# Reshaping an antibody interface on TraR

The surface at issue on TraR, a conjugal transfer protein from Gammaproteobacteria, combines one face of a helix with a neighbouring cysteine-containing loop and a short stretch near the C-terminus. The binder was an antibody Fv, made of heavy and light variable domains. Every structure and outcome here was computed, and none was measured.

Target sequence: MNEQLKQQLHLQLQQMLESLLAQIAAQTSDVQVVELDQSRLGRLSRIDALQGQQMELETARRKQHQLQVIEGALLRINSDEYGSCFVCGEDIDLNRLMFDPTVTRCINCS

Starting binder: VH: QVQLVQSGAEVKKPGSSVKVSCKASGYNIEVSPIHWVRQAPGQGLEWMGWIDPFQGDTQYNEKFKGRVTITADKSTSTAYMELSSLRSEDTAVYYCARIHRGLRYWGQGTTVTVSS VL: DIQMTQSPSSLSASVGDRVTITCKASQNINNLLAWYQQKPGKAPKSLISSASSLRSGVPSRFSGSGSGTDFTLTISSLQPEDFATYFCQQLVSDPFTFGQGTKVEIK

Modelled complex:
């Protein structure tokens, strides 16, 4: 993968993260005291404590999952591992990555 | 420089457990899965399982069902493989390896000897 | 489980010989096959991925071919450092099984 494309995907991932964090912030306007201990930006795996206010449990799980997937991709794009299938280690097709930069499995391992 | 450094050799009695560590340096362990492979003396390689260190997802070879547990500690960049109810046939060298178009980066191996 | 069968189990060869090792899968694995070299007391070293893709730093005398169920590792001119055991591995489905190995010995 060339460096310019990698930089473009990196920016896309950052924009996806910022958008998701804004959505989560808007949904927590019904304020419960949020525990901020040791959390870095969006330790949103701890958002489970907020579920008791508004039980759309499935929606909260999807956003926590989306956040984890984006954060994982951001970690990988700063390394040699971006675009490698988690199962077989083969390169993931570039068109799949351009469509969804968070995928971790090639077509043969999906 | 990417390295996988494993814990030292162990001698165990049948029925006990062993926990082998695999510390990643030169990269963040969360960026790719860690596989575990063993090799009995004079024998071939046997795949044991893998972990996604970021999400904690695991898969195990059914042969080891219920006896193998693979974990990871993100804060120390270390993966662990624990094998319980040890038998003499579990005597082997245990390797961790990082997937990248096959098992590209291997730890040095940890010899586990199971004897009475 | 997908069984991987290597042939021969061992062979003796001289420096300069052409060496061919085969690996047969019990079912179609497309090109999702890796080859490894292992010297005594050391971890395996990755040689080839995707059946034919040579790893960076691996000498060009090593080549891989095949797809489906039949695969070949070839060493075009054996060197002293090539005396080792070679393993294939399928990466299509868990358990990600290895062949039993082929030991290449000095004649």
């Amino acid at each position: 993968m060339n460096e310019q494309l990698k930089q473009q995907l990196h920016l896309q991932l950052q924009q996806m993260l910022e958008s998701l964090l804004a959505q989560i912030a808007a949904q927590t306007s019904d304020v419960q005291v949020v525990e901020l201990d040791q959390s870095r930006l969006g330790r949103l795996s701890r958002i489970d404590a907020l579920q008791g206010q508004q039980m759309e449990l499935e929606t909260a799980r999807r956003k926590q999952h989306q956040l984890q997937v984006i954060e994982g991709a951001l970690l990988r794009i700063n390394s040699d591992e971006y675009g490698s299938c988690f199962v077989c280690g083969e390169d993931i097709d570039l068109n799949r990555l351009m469509f969804d930069p968070t995928v971790t499995r090639c077509i043969n391992c999906s | 420089q990417v390295q996988l450094v494993q814990s030292g050799a162990e001698v165990k009695k049948p029925g006990s457990s062993v926990k082998v560590s695999c510390k990643a340096s030169g990269y963040n362990i969360e960026v790719s899965p860690i596989h575990w492979v063993r090799q009995a003396p004079g024998q071939g390689l046997e795949w044991m399982g893998w972990i996604d260190p970021f999400q904690g997802d695991t898969q195990y070879n059914e042969k080891f069902k219920g006896r193998v547990t693979i974990t990871a500690d993100k804060s120390t960049s270390t993966a662990y493989m624990e094998l319980s109810s040890l038998r003499s046939e579990d005597t082997a060298v245990y390797y961790c390896a990082r997937i990248h178009r096959g098992l590209r980066y291997w730890g040095q191996g940890t010899t586990v000897t199971v004897s009475s | 489980d997908i069984q991987m069968t290597q042939s021969p189990s061992s062979l003796s060869a001289s420096v300069g010989d052409r060496v061919t090792i085969t690996c047969k899968a019990s079912q179609n694995i497309n090109n999702l096959l890796a080859w490894y070299q292992q010297k005594p007391g050391k971890a395996p070293k990755s040689l080839i991925s995707s059946a034919s893709s040579l790893r960076s730093g691996v000498p060009s005398r090593f080549s891989g071919s095949g797809s489906g169920t039949d695969f070949t590792l070839t060493i075009s001119s054996l060197q002293p450092e090539d005396f080792a055991t070679y393993f294939c591995q399928q990466l299509v489905s868990d358990p990600f099984t290895f062949g039993q190995g082929t030991k290449v010995e000095i004649k």

Numbering is sequential along each chain. Binder residues are marked heavy or light, and all others belong to TraR. Each candidate was built on, and compared with, the best design so far, called the reference. The starting design had no reliable pose on TraR.

## Heavy R to K at position 101, light S to N at position 50

This candidate was predicted to bind more strongly than the start and became the reference. A defined pose emerged, with heavy K101 in CDR-H3 hydrogen-bonding to G89, backbone to backbone, and light N50 in CDR-L2 resting against E90. Neither replacement could be credited alone.

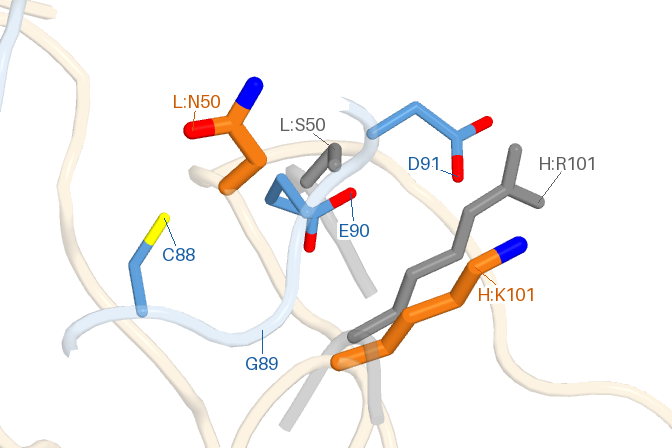
Heavy R to K at position 101 and light S to N at position 50 near G89 and E90, with old side chains gray, new ones orange and target residues blue. The close-ups each come from a single predicted structure, whose polar contacts are dashed; the discussion ignores those that don't recur across predictions.

## Heavy D to N at position 52, light L to I at position 91

The computed call was no real difference, so the reference stayed. Heavy position 52 in CDR-H2 still touched F86, and light position 91 in CDR-L3 still touched C88. Both replacements preserved size, which may have been enough for these packing roles.

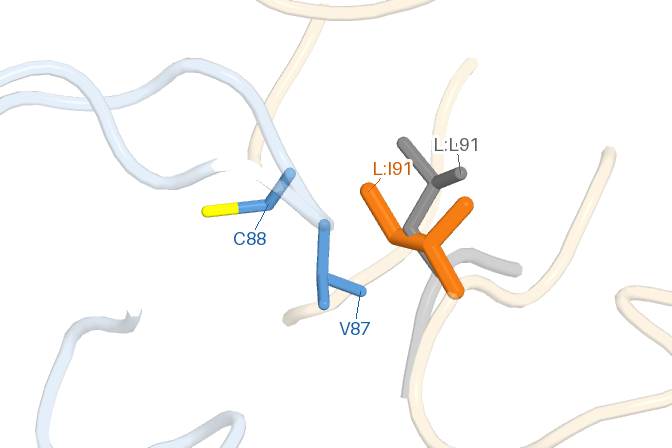
Light L to I at position 91, beside V87 and C88.

## Heavy P to I at position 33, light L to I at position 32

The pair likely made a looser binder, by prediction, and was dropped. Heavy P33 in CDR-H1 had lain against F86, and light L32 in CDR-L1 against C88 and N108, but the candidate had no dependable pose. Isoleucine branches close to the backbone and may have fitted either site poorly.

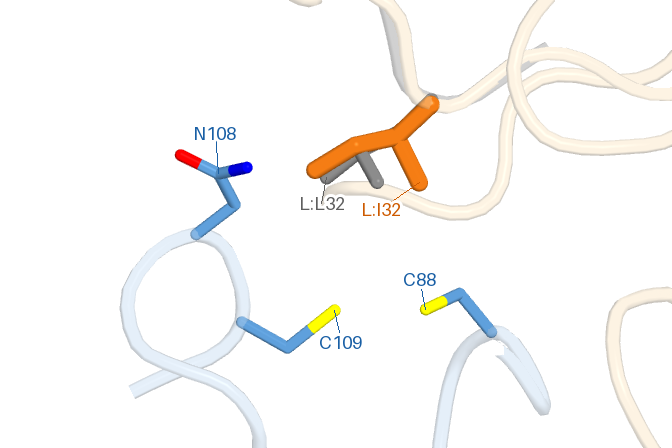
Light L to I at position 32 near C88 and N108, with the candidate laid onto the reference pose.

## Heavy P to I at position 33, heavy H to F at position 100

Predicted binding was weaker than the reference's, and the pair was discarded. The pose became uncertain again. Besides removing the proline against F86, this candidate gave up a hydrogen bond from heavy H100 to E81, which phenylalanine's side chain cannot make. Losing proline was common to both isoleucine candidates, but was never tested alone.

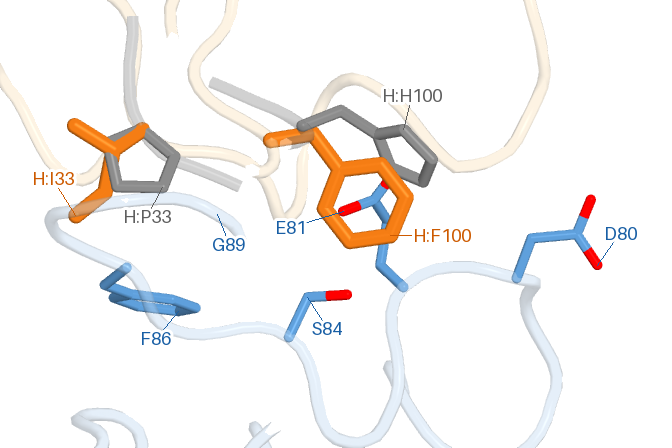
Heavy P to I at position 33 and H to F at position 100 near E81 and F86, laid onto the reference pose.

## Heavy E to R at position 30, heavy G to A at position 102

The modelled verdict was worse, and neither was kept. Heavy E30 had leaned on L75, while heavy G102 had grazed C88 and G89. Charge reversal or crowding near the loop could have mattered, but no clear pose remained to tell them apart.

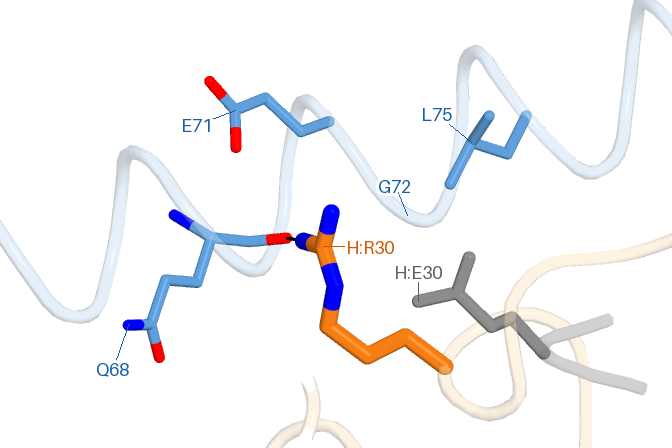
Heavy E to R at position 30, near E71 and L75.

## Heavy I to S at position 99, light S to Y at position 49

These replacements were expected to make a far looser binder and were rejected. Heavy I99 had covered V87 and C88, and light S49, a framework residue, had hydrogen-bonded to E90. Shrinking a hydrophobic contact while enlarging a small polar one may explain why no convincing pose survived.

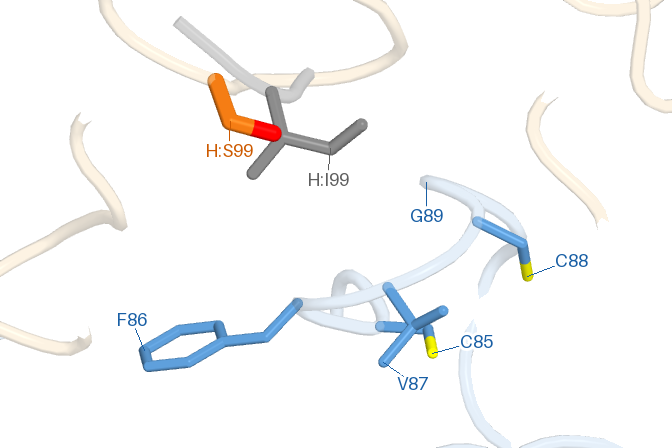
Heavy I to S at position 99, near V87 and C88.

## Heavy V to W at position 31

This candidate was predicted to bind far less strongly and was set aside. Heavy V31 in CDR-H1 had nestled against L75, R76 and E81, whereas tryptophan yielded no reliable pose. The large ring was probably harder to accommodate where helix meets loop.

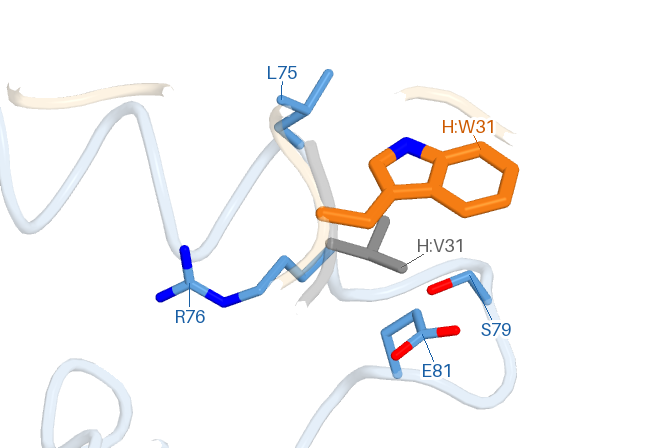
Heavy V to W at position 31, near L75, R76 and E81.

## Heavy D to E at position 52, heavy I to A at position 99

The computed call was far worse, so the reference stood. No trustworthy pose preserved the contacts of heavy D52 with F86 or heavy I99 with V87 and C88. Both candidates that shrank heavy I99 fared badly, suggesting its bulk mattered here, although each carried another replacement.

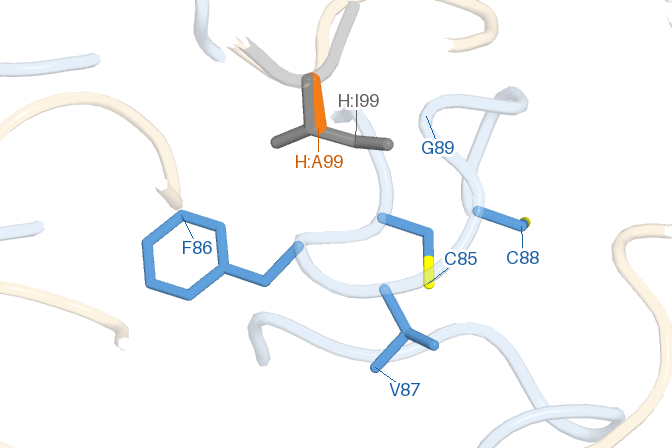
Heavy I to A at position 99, beside V87 and C88.

## Heavy D to Y at position 52

Tyrosine made a tighter binder in the prediction and was carried forward. Like aspartate, it touched F86, but it also hydrogen-bonded to R76. An aromatic ring tipped with a hydroxyl plausibly suited this mix of greasy and polar neighbours. Elsewhere, heavy Q55 gained contact with Q68, and heavy H100 stopped packing against E81.

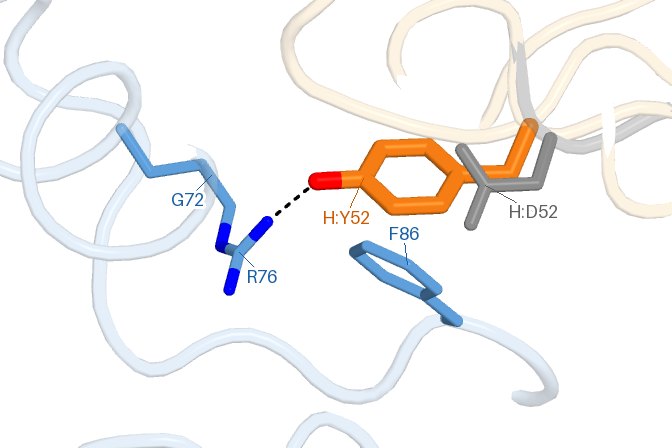
Heavy D to Y at position 52, with R76 and F86.

## Heavy F to L at position 54, light S to N at position 49

Predicted binding was about as strong as the reference's, and the pair was not adopted. Heavy F54 in CDR-H2 had spread across Q68, E71, G72 and L75, while leucine only brushed Q68 and G72. Light N49 lost serine's hydrogen bond to E90. A new backbone hydrogen bond between heavy V31 and R76, plus renewed heavy H100 contact with E81, may have compensated.

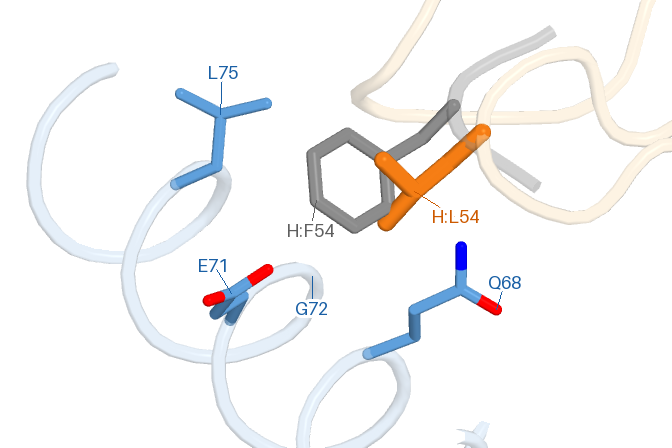
Heavy F to L at position 54, beside Q68, E71, G72 and L75.

## Heavy F to G at position 54

The modelled call was worse, and phenylalanine stayed. Glycine made no lasting contact with the helix, and heavy Q55 reaching V69 and heavy H100 reaching E81 did not make up for it. This patch appeared to need some hydrophobic side chain.

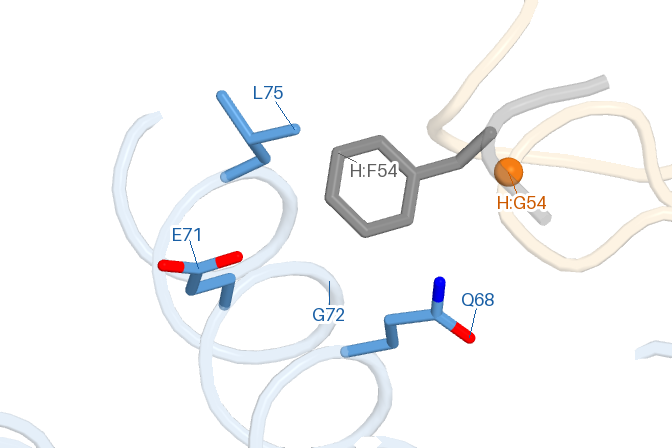
Heavy F to G at position 54, facing Q68, E71, G72 and L75.

## Heavy Q to N at position 59

The replacement was expected to make the binder neither tighter nor looser, and was left behind. The shorter amide in CDR-H2 lost glutamine's hydrogen bond to R105, while heavy K101 gained one to the D80 backbone and heavy H100 touched E81. The lost bond seemed dispensable.

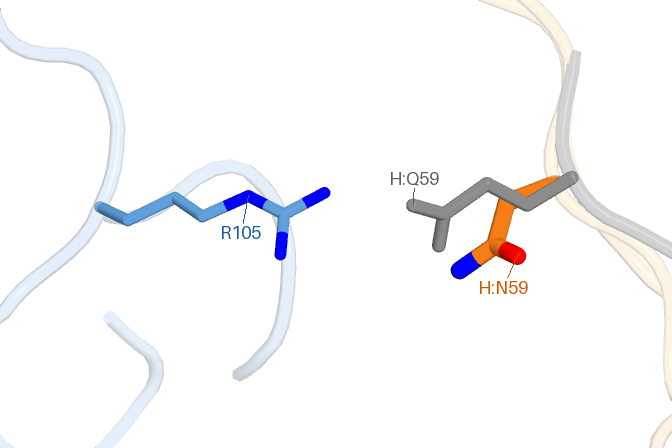
Heavy Q to N at position 59, near R105.

## Heavy S to K at position 32, heavy F to I at position 54

This candidate was predicted to bind about as strongly as the reference, which was retained. Heavy S32 in CDR-H1 had only skimmed F86. Lysine lay against R76, E81 and F86, formed a salt bridge with E81, and hydrogen-bonded to S84 and the E81 backbone. Isoleucine kept E71, G72 and L75 but lost Q68, so gains and losses may have cancelled.

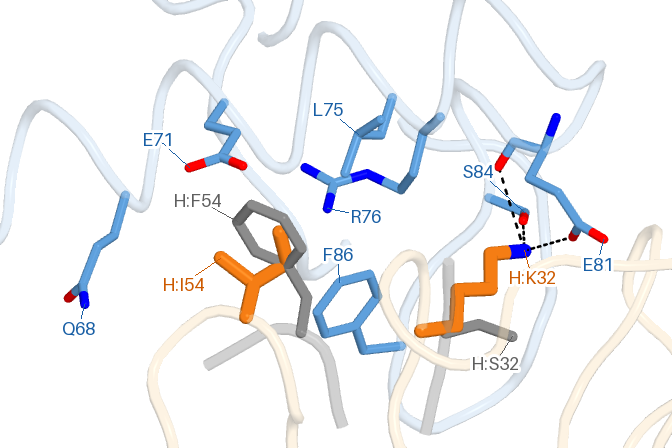
Heavy S to K at position 32 and F to I at position 54, with L75, E81, S84 and F86.

## Heavy S to R at position 32, light N to S at position 50

The computed call was better, making this the reference. Arginine reached well beyond serine, packing along E81, S84 and F86, forming a salt bridge with E81, and hydrogen-bonding to the backbone of S84 and C85. Light position 50, back to its original serine, kept the same hydrogen bond and packing with E90. That pointed to arginine as the likelier contributor, though it was not isolated.

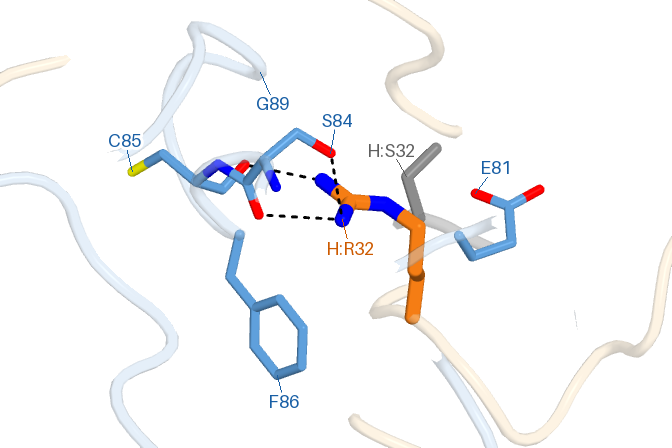
Heavy S to R at position 32, with E81, S84, C85 and F86.

## Heavy V to W at position 31, light N to Y at position 30

The pair made a looser binder in the model and was dropped. This time tryptophan had a pose, adding S79 to valine's contacts with L75 and E81. Light Y30 in CDR-L1 packed against N108, which asparagine had only grazed. These added contacts did not explain the decline, but it echoed the earlier tryptophan result.

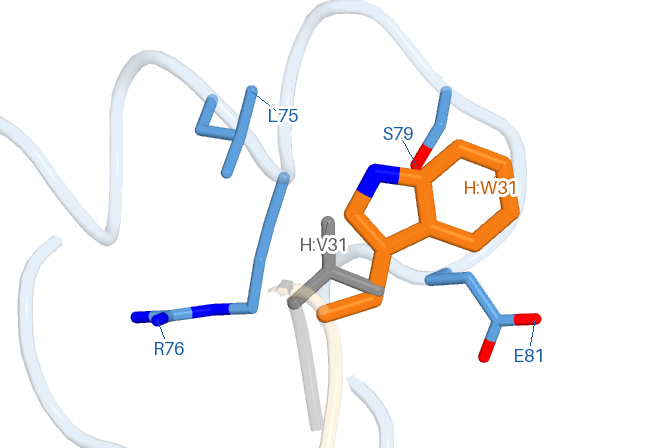
Heavy V to W at position 31, beside L75, S79 and E81.

## Heavy G to S at position 102, light P to R at position 95

This candidate was predicted to bind more strongly and became the reference. Heavy S102 lost glycine's backbone hydrogen bond to G89 and merely brushed C88, while light position 95 had no steady contact before or after.

The gains lay next door: heavy K101 formed a salt bridge with E90, and light D94 formed one with R105 and packed against V87. Meanwhile, heavy I99 left C88, light S49 lost its bond to E90, and light S50 stopped packing there. Changing a glycine and a proline may have reshaped both CDR3 loops, though their separate effects were unknown.

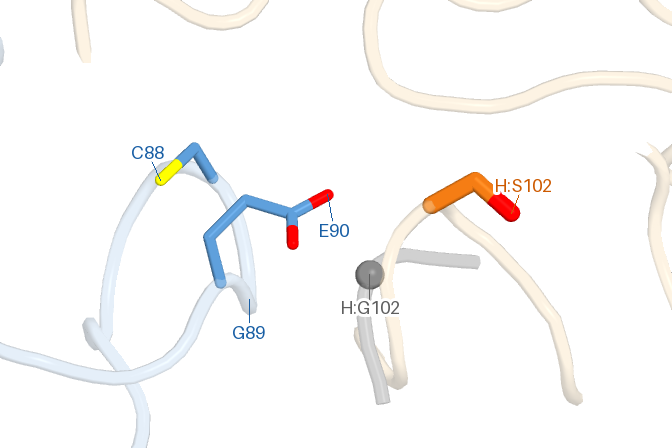
Heavy G to S at position 102, near C88, G89 and E90.

## What TraR wants from a binder

That last candidate was the best overall, with a confidently modelled interface and far better predicted binding than the start. It carried heavy R32, Y52, K101 and S102, and light R95.

Final binder: VH: QVQLVQSGAEVKKPGSSVKVSCKASGYNIEVRPIHWVRQAPGQGLEWMGWIYPFQGDTQYNEKFKGRVTITADKSTSTAYMELSSLRSEDTAVYYCARIHKSLRYWGQGTTVTVSS VL: DIQMTQSPSSLSASVGDRVTITCKASQNINNLLAWYQQKPGKAPKSLISSASSLRSGVPSRFSGSGSGTDFTLTISSLQPEDFATYFCQQLVSDRFTFGQGTKVEIK

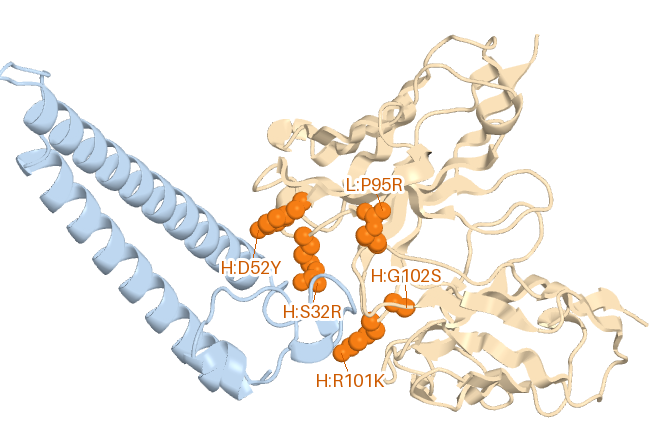
The whole final complex, with TraR pale blue, the binder pale orange and side chains differing from the start as orange spheres.

Along the helix, the predictions favored compact heavy V31 against L75 and a sizeable hydrophobic residue at heavy position 54 across Q68 to L75. Heavy Y52 linked R76 to F86, which heavy P33 also covered. Light L32, L91 and F96 supplied nonpolar packing for V87 and C88.

Around these patches, the models favored complementary charges: heavy R32 and R98 at E81, heavy K101 at E90 and D91, and light D94 at R105. Small, polar light S50 added a hydrogen bond to E90.

The predictions argued against tryptophan at heavy position 31 and glycine at heavy position 54. Less certainly, since these came only in pairs, they also disfavored replacing heavy P33 with isoleucine or shrinking heavy I99.